# Designing an antibody Fv against ribonuclease VapC

The target is the bacterial ribonuclease VapC: MTPDVNVLVAAFRSDHPHHIVARPWLEQAVAAVSSGTTLTVMPMVVASFLRLVTSPRIFRSPTPIEQAVDFVDALLAVPGVQLMELGSEWPRLRRLCLDKQFAGNLLPDAWLAAAVVHSGEHLVSFDRDFRKSINRAHFTLLEASA

The starting binder is an antibody Fv: VH: EVKLLESGPGLVQPSQTLSLTCTVSGFQGAFPEDSWVRQPPGKGLEWIAAISDRDSTTYNSALKSRLSINRDTSKSQVFLKMNSLQTEDTAIYFCTRSVRRTGLRYWGPGTMVTVSS VL: DIQMTQSPPSLSASLGDKVTITCQASQDINKYLAWYQQKPGKAPRQLIRYISMLNLGTPSRFSGSGSGRDFSFSISNVASEDIASYYCLQFYSGYTFGAGTKLEIK

Structure prediction before any mutation:
Amino acid sequence: MTPDVNVLVAAFRSDHPHHIVARPWLEQAVAAVSSGTTLTVMPMVVASFLRLVTSPRIFRSPTPIEQAVDFVDALLAVPGVQLMELGSEWPRLRRLCLDKQFAGNLLPDAWLAAAVVHSGEHLVSFDRDFRKSINRAHFTLLEASA
Amino acid sequence: EVKLLESGPGLVQPSQTLSLTCTVSGFQGAFPEDSWVRQPPGKGLEWIAAISDRDSTTYNSALKSRLSINRDTSKSQVFLKMNSLQTEDTAIYFCTRSVRRTGLRYWGPGTMVTVSS
Amino acid sequence: DIQMTQSPPSLSASLGDKVTITCQASQDINKYLAWYQQKPGKAPRQLIRYISMLNLGTPSRFSGSGSGRDFSFSISNVASEDIASYYCLQFYSGYTFGAGTKLEIK
Repeated sequence: MTPDVNVLVAAFRSDHPHHIVARPWLEQAVAAVSSGTTLTVMPMVVASFLRLVTSPRIFRSPTPIEQAVDFVDALLAVPGVQLMELGSEWPRLRRLCLDKQFAGNLLPDAWLAAAVVHSGEHLVSFDRDFRKSINRAHFTLLEASA
Repeated sequence: EVKLLESGPGLVQPSQTLSLTCTVSGFQGAFPEDSWVRQPPGKGLEWIAAISDRDSTTYNSALKSRLSINRDTSKSQVFLKMNSLQTEDTAIYFCTRSVRRTGLRYWGPGTMVTVSS
Repeated sequence: DIQMTQSPPSLSASLGDKVTITCQASQDINKYLAWYQQKPGKAPRQLIRYISMLNLGTPSRFSGSGSGRDFSFSISNVASEDIASYYCLQFYSGYTFGAGTKLEIK
């Protein structure tokens, strides 16, 4: 399985409204790798994570880049957690863009969707809109608690 | 900038209880773990205790029976108590903070504790 | 508890030399090994984590290698500012420092 950026940001920042859901999810996902499940991290998700948590436009007390890198390093150091190699998903991204007429702010999510479908991964996200581009068998929606 | 500062009594007598406080500022990371490390004069480093942001504690097994580590998130403080002090407990005591599983990343300057009658 | 055997206890080097320090763990610690520098009267500084990953501000002449139980730390082109004690740390289960290596420049 692979987490969307909103899951990683929510797990990372205790002041995020979805923290109470995302942090247990991430801890369980990391723990399950030793029992044979996989945890894959997408490169565009790492880049977006670093951008978002370090942004003073998003967080009143943004995370210094050194501390954000510490977290990514710790995650990727877990045996069986891997950073996905990308590039071959372009034909699928191209088709999604033409078929769905994606534009502007929809394109980063389209790339993640194309990578997930191309690699046969399973995406976990708080964003319901991924159901429009990823088969339900390959997508899990996290819900904020009541 | 991450800053840690230890405070403690300086001089204590044998059999008394040591109480140390670490105050942390400038840490914006996630999954913090705090540790205490000591260094007797002229000797090497010895890790003694850690506490996670979920209040999970670990202790050096040789010292565990005498140790208690706690935290107060509202004040960004970490506390160490060590009972039944002996002269061998004379050391510089450091506090550290790090993202869990990255080692011991950020260090205070340490505070000297002398145990003497 | 995991034991860490660090050697040698001391080194004497000339400027520009390459020096190597070793640590052996009592069990497999995966990649959870770090190296620290401590100058007299100061707190230790983490130079390297995960065996070989240099921290911010660590000069490239410092390096780490190894796997499993056996680890090495090297300083190429030793400089006068490298006079310090050096420690390995396992952080696989709890924390254990090696005994340390004192580096002197002759």

Binder residues carry the prefix H: for the heavy chain or L: for the light chain, and unprefixed residues belong to the target. Numbering is sequential along each chain. Every structure and outcome here comes from computational prediction, with nothing measured in a lab.

The site is largely helical. Its nonpolar residues, including Phe12, Phe71, Ala74 and Ala77, lie among charged ones: Arg23 and Glu27 in one stretch, and Glu66, Asp70 and Asp73 in another. At the start, CDR-H1 reaches Phe12, Gln67 and Phe71, CDR-H2 faces Arg23 and Glu27, CDR-H3 spans both stretches, and the light chain meets Asp70, Asp73 and Ala77. Each mutant is built on the incumbent, the best design so far, and compared with it.

## H:Asp53Arg and H:Arg100Thr

What happens when a charge is reversed in CDR-H2 and another removed from CDR-H3?

This mutant is expected to be a far weaker binder. In the incumbent, H:Asp53 forms a salt bridge with Arg23, and H:Arg100 pairs with Glu27 while lying near Arg23. The mutant cannot be placed reliably on the target. Repulsion between H:Arg53 and Arg23 is plausible, but either change could be responsible.

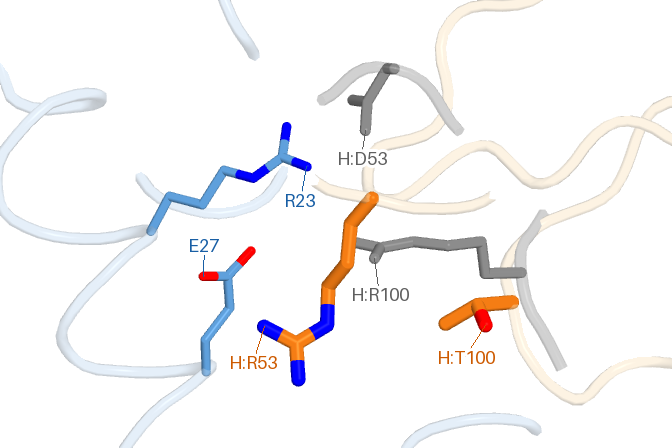
H:Asp53Arg and H:Arg100Thr beside Arg23 and Glu27, with old side chains gray, new ones orange and target residues blue. Dashes in these pictures mark polar contacts in a single prediction; the description keeps to bonds found in a majority of the models.

## H:Phe31His

Can a polar ring stand in for this CDR-H1 phenylalanine?

No, a much weaker binder is expected. H:Phe31 rests against Arg23 and Phe71. Histidine keeps both neighbors and adds a hydrogen bond to Arg23, which suggests that this bond cannot make up for losing a larger, more hydrophobic ring.

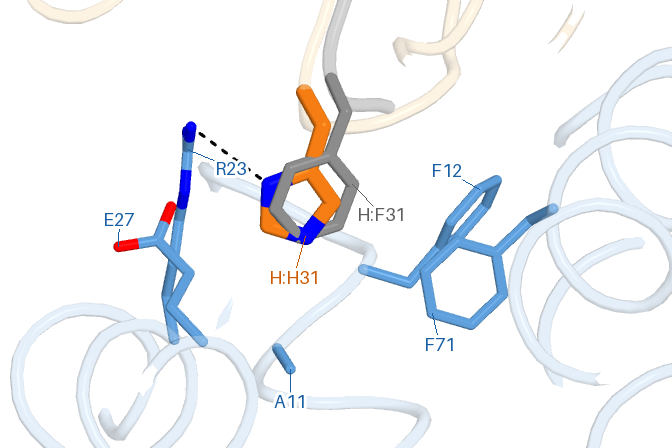
H:Phe31His among Ala11, Phe12, Arg23, Glu27 and Phe71.

## H:Arg54Lys

Does it matter which basic residue occupies this CDR-H2 position?

Predicted binding is about the same, so the incumbent stays. Lysine preserves the salt bridge to Glu27 and avoids arginine's close approach to the positive Arg23, a relief that appears to count for little.

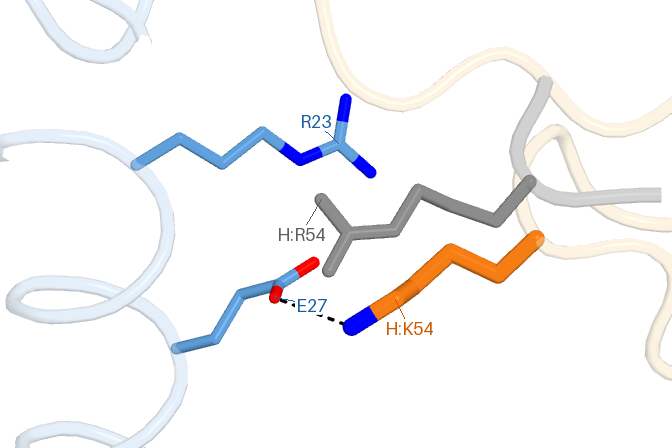
H:Arg54Lys beside Arg23 and Glu27.

## H:Tyr106Asp

What does swapping a CDR-H3 aromatic for a short acid do?

The mutant is expected to bind about equally well. H:Tyr106 lies against Gln67, whereas aspartate finds no lasting partner. CDR-H1 also shifts, gaining hydrogen bonds to Phe12 and Arg13 and losing one to Gln67, so the tyrosine contact may be either minor or compensated.

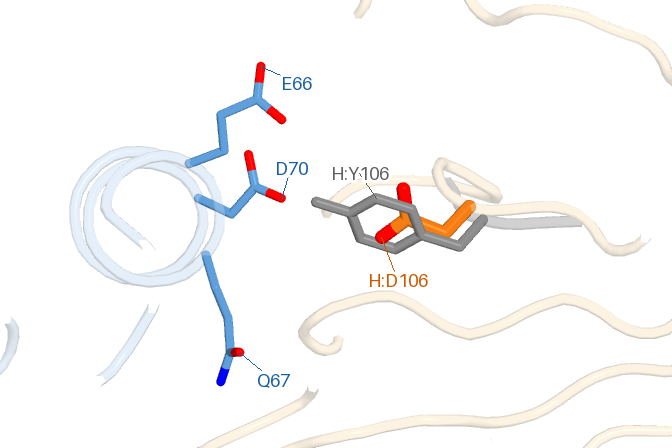
H:Tyr106Asp near Glu66, Gln67 and Asp70.

## H:Arg54Asp

How does the design fare with an acid in place of the CDR-H2 arginine?

Expected binding hardly moves. Aspartate makes no stable contact, so both the bridge to Glu27 and the like-charge approach to Arg23 disappear, as does the H:Arg105 bridge to Glu66. Since lysine is also tolerated, this position seems undemanding in the starting design.

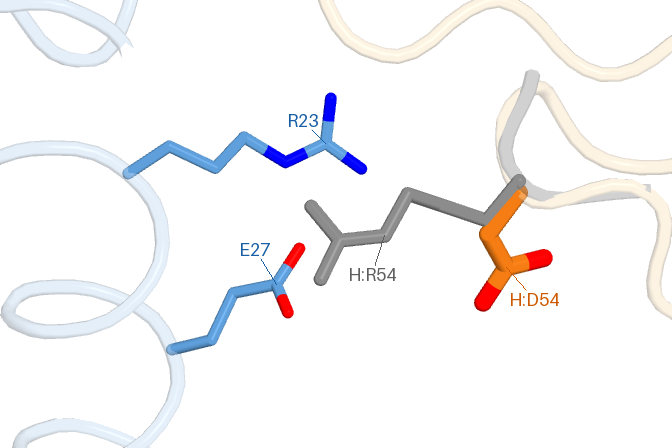
H:Arg54Asp with Arg23 and Glu27.

## H:Phe31Leu and H:Arg105Glu

What follows from an aliphatic residue in CDR-H1 together with a charge reversal in CDR-H3?

The prediction is a far weaker binder. The changes remove the ring that meets Arg23 and Phe71 and turn the partner of Glu66 into another acid. Either could hurt, and the modelled complex is too uncertain to show new contacts.

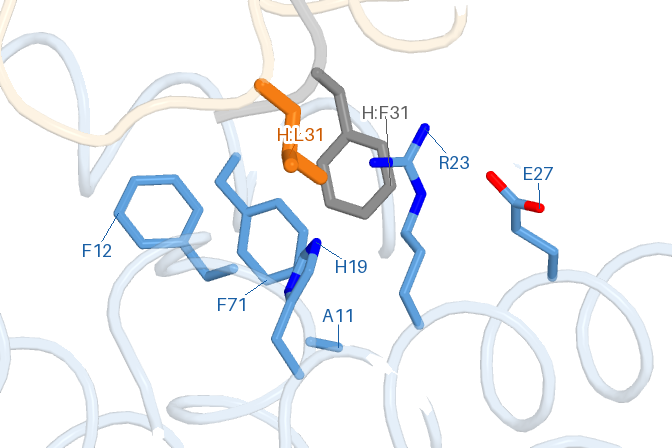
H:Phe31Leu near Phe12, His19, Arg23 and Phe71.

## H:Arg54Asp and H:Arg100Leu

What if both arginines facing Glu27 are replaced?

A weaker binder is expected. H:Leu100 settles against Phe71, Ala74 and Leu75, H:Asp54 has no regular partner, and neither bridges to Glu27. Because H:Arg54Asp alone is neutral, the cost probably comes from H:Arg100Leu or from the combination. Glu27 may need a positive neighbor at one position or the other.

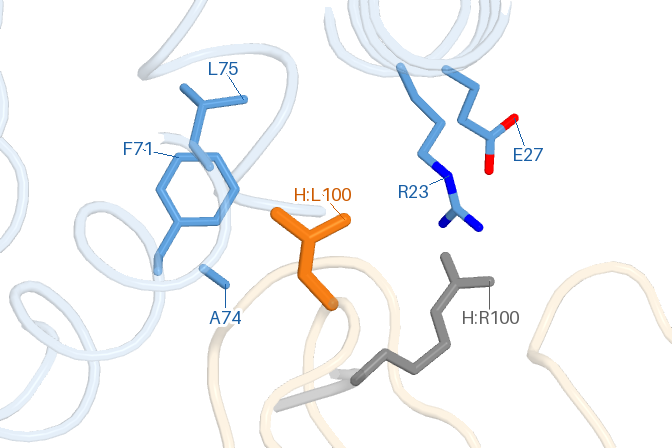
H:Arg100Leu among Arg23, Glu27, Phe71, Ala74 and Leu75.

## H:Gly29Ser

What comes of giving this CDR-H1 glycine a small polar side chain?

The mutant is expected to be a stronger binder, and it becomes the incumbent. Glycine offers only a backbone hydrogen bond to Gln67. Serine keeps it, adds a bond to the backbone of Gln67, and nestles against Phe12 and Gln67, while L:Tyr32 gains contact with Pro79. Serine probably fills unused space and may also limit the loop's flexibility.

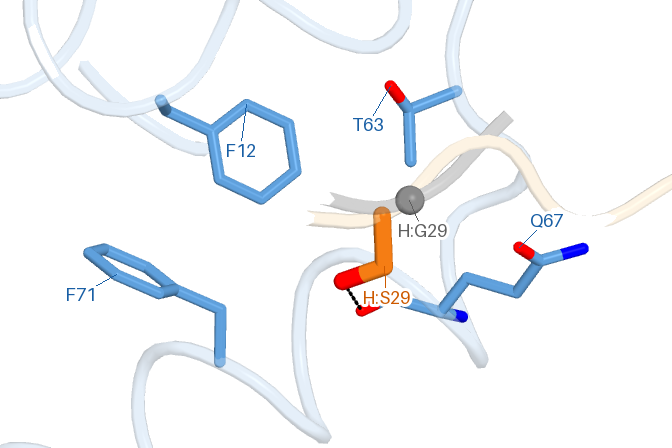
H:Gly29Ser with Phe12, Thr63, Gln67 and Phe71.

## H:Pro32Leu

Does exchanging the CDR-H1 proline for leucine make a difference?

Yes, a stronger binder is predicted, and the change is carried forward with H:Gly29Ser. Neither residue consistently touches the target, but the loop's contacts rearrange. H:Phe27 meets Gln67, H:Gln28 meets Pro62, and the backbones of H:Ala30 and Phe12 form a hydrogen bond, while H:Ser29 lets go of Gln67. The effect is presumably indirect, with the backbone resettling once proline's constraint is gone.

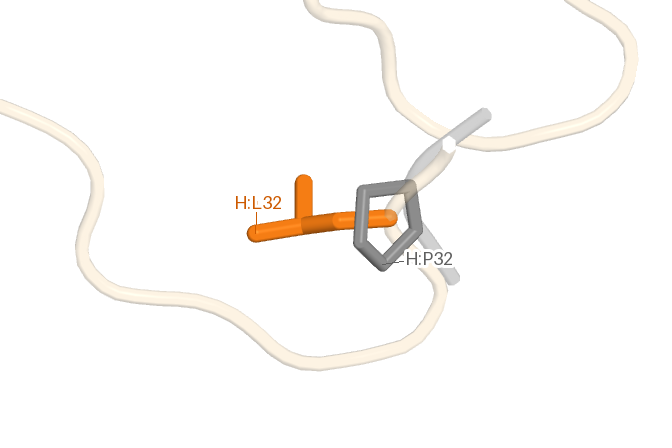
H:Pro32Leu, with no target residue close enough to draw.

## H:Val99Ile

What does a slightly longer hydrophobic side chain do in CDR-H3?

Predicted binding stays level, and the change is not kept. Valine touches Asp70 and Phe71, and isoleucine reaches Phe12 and Gln67 as well. Meanwhile H:Gln28 loses Pro62 and Thr63, which may offset the added contact.

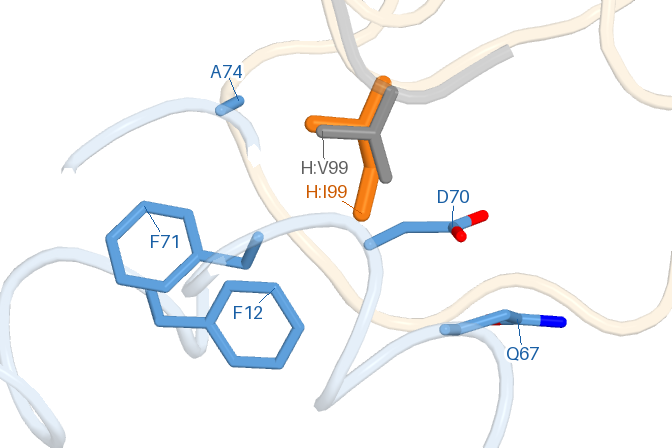
H:Val99Ile among Phe12, Gln67, Asp70, Phe71 and Ala74.

## L:Tyr50Asn

How does a small amide compare with tyrosine in CDR-L2?

It is expected to give a far weaker binder. L:Tyr50 lies across Asp73 and Ala77, about a helical turn apart. Asparagine is probably too short and polar to cover that surface, although the mutant yields no trustworthy arrangement in which to check.

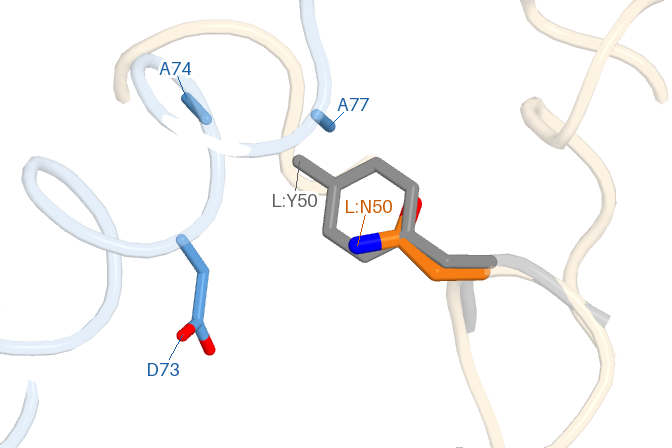
L:Tyr50Asn laid onto the incumbent's pose, beside Asp73, Ala74 and Ala77.

## H:Phe27Leu

Is leucine interchangeable with phenylalanine at this CDR-H1 position?

No, the mutant is expected to be a much weaker binder. Leucine retains phenylalanine's contact with Gln67 and adds Pro64, so its own contacts do not explain the drop. Among other shifts, H:Gly26 loses its hydrogen bond to Gln67 and H:Gln28 leaves Ser61 and Pro62. The ring may help to shape the loop.

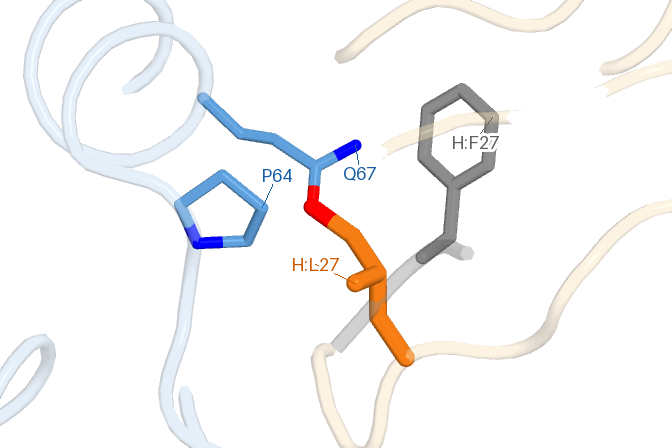
H:Phe27Leu beside Pro64 and Gln67.

## H:Gln28Ser

What is the effect of shortening the CDR-H1 glutamine to serine?

A binder of similar strength is expected. Glutamine runs along Ser61, Pro62 and Thr63, with backbone hydrogen bonds to Thr63 and Gln67. Serine instead bonds to Arg13 and the backbone of Ser61. The trade appears even, and the incumbent stays.

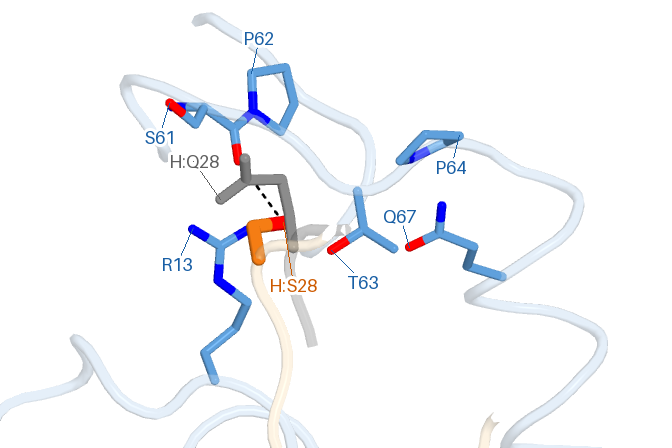
H:Gln28Ser near Arg13, Ser61, Pro62, Thr63 and Gln67.

## H:Gly26Leu

What happens when the glycine at the start of CDR-H1 becomes leucine?

The result is predicted to be a weaker binder. Leucine touches Pro64, but glycine's backbone hydrogen bond to Gln67 is lost, and H:Gln28 moves from the Ser61 to Thr63 stretch toward Ser14. Bulk here probably disturbs a backbone shape that glycine adopts easily.

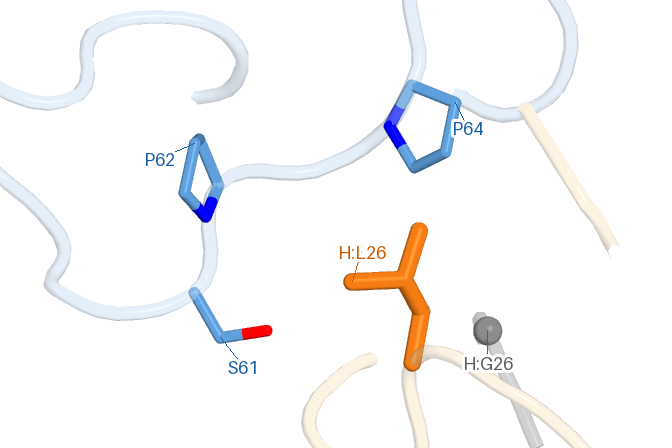
H:Gly26Leu with Ser61, Pro62 and Pro64.

## L:Tyr32Leu

How does leucine fare in place of the CDR-L1 tyrosine?

Expected binding is essentially unchanged, and tyrosine is retained. In the incumbent it only grazes Ala77, Val78 and Pro79, and leucine makes no persistent contact. The ring seems to contribute little directly.

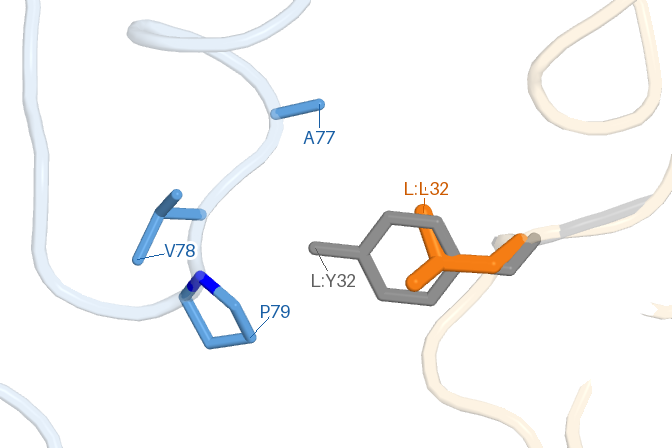
L:Tyr32Leu near Ala77, Val78 and Pro79.

## L:Tyr32Ile

And how does isoleucine fare at the same position?

This mutant is expected to be a weaker binder. Like leucine, isoleucine gives up tyrosine's faint contact with Ala77, Val78 and Pro79, and in both mutants L:Met53 leaves Asp73. The contacts do not explain the difference, though isoleucine's branching next to the backbone may suit the loop less well.

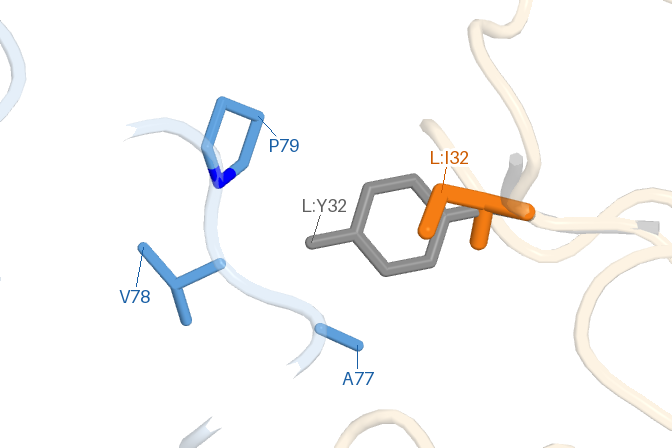
L:Tyr32Ile near Ala77, Val78 and Pro79.

## H:Gln28Tyr and H:Val99Ile

What does an aromatic residue in CDR-H1 do alongside isoleucine in CDR-H3?

Together they are expected to make a stronger binder, and both are kept. In place of glutamine's contacts along Ser61 to Thr63 and with Gln67, H:Tyr28 leans on Ser61 and bonds through its backbone to Arg13. H:Ile99 touches Asp70 and Phe71, as valine does. Elsewhere, H:Ala30 shifts its packing from Phe12 to Arg23, H:Arg105 rests against Asp70, and H:Tyr106 meets Gln67. Since H:Val99Ile alone is neutral, the tyrosine probably matters, but whether it needs the isoleucine is untested.

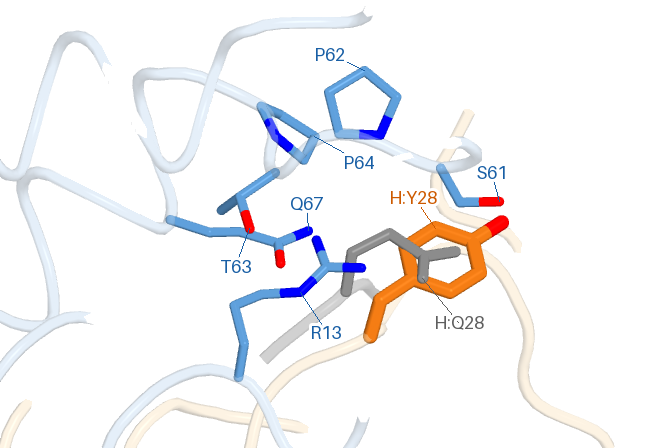
H:Gln28Tyr near Arg13, Ser61, Pro62, Thr63 and Gln67.

## The final design and what VapC wants

The best design carries H:Gln28Tyr, H:Gly29Ser, H:Pro32Leu and H:Val99Ile. It is expected to be a far stronger binder than the start, and its interface is predicted with confidence.

Its sequence is: VH: EVKLLESGPGLVQPSQTLSLTCTVSGFYSAFLEDSWVRQPPGKGLEWIAAISDRDSTTYNSALKSRLSINRDTSKSQVFLKMNSLQTEDTAIYFCTRSIRRTGLRYWGPGTMVTVSS VL: DIQMTQSPPSLSASLGDKVTITCQASQDINKYLAWYQQKPGKAPRQLIRYISMLNLGTPSRFSGSGSGRDFSFSISNVASEDIASYYCLQFYSGYTFGAGTKLEIK

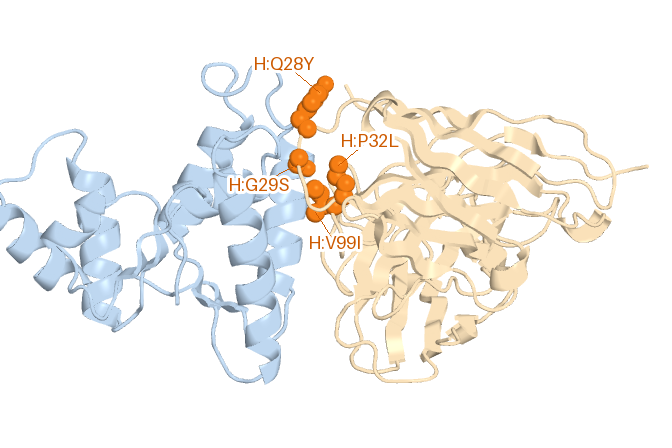
The final complex, with the target pale blue, the binder pale orange and the side chains that differ from the start as orange spheres.

The predictions favor a CDR-H1 fitted closely to Phe12, Arg23, Gln67 and Phe71. That means phenylalanine at H:27 and H:31, glycine at H:26, serine at H:29, and leucine over proline at H:32, even though that residue has no consistent target contact. Tyrosine at H:28 is favored in the company of isoleucine at H:99. On the light chain, the predictions favor the broad ring of L:Tyr50 over Asp73 and Ala77.

Around these contacts, the modelled interface matches charges: H:Asp53 with Arg23, H:Arg54 with Glu27, H:Arg105 with Asp70, and L:Arg49 with Asp70 and Asp73. The evidence here is looser, because H:53, H:100 and H:105 change only in double mutants and L:49 is never varied. H:54 and H:106 tolerate the single changes tried, and L:32 accepts leucine but fares worse with isoleucine.

The predictions argue against shrinking the aromatics at H:27, H:31 and L:50, adding bulk at H:26, or removing both positive neighbors of Glu27. An added contact is not enough to recommend a change, since histidine at H:31 and leucine at H:27 each gain one and are still expected to bind far more weakly.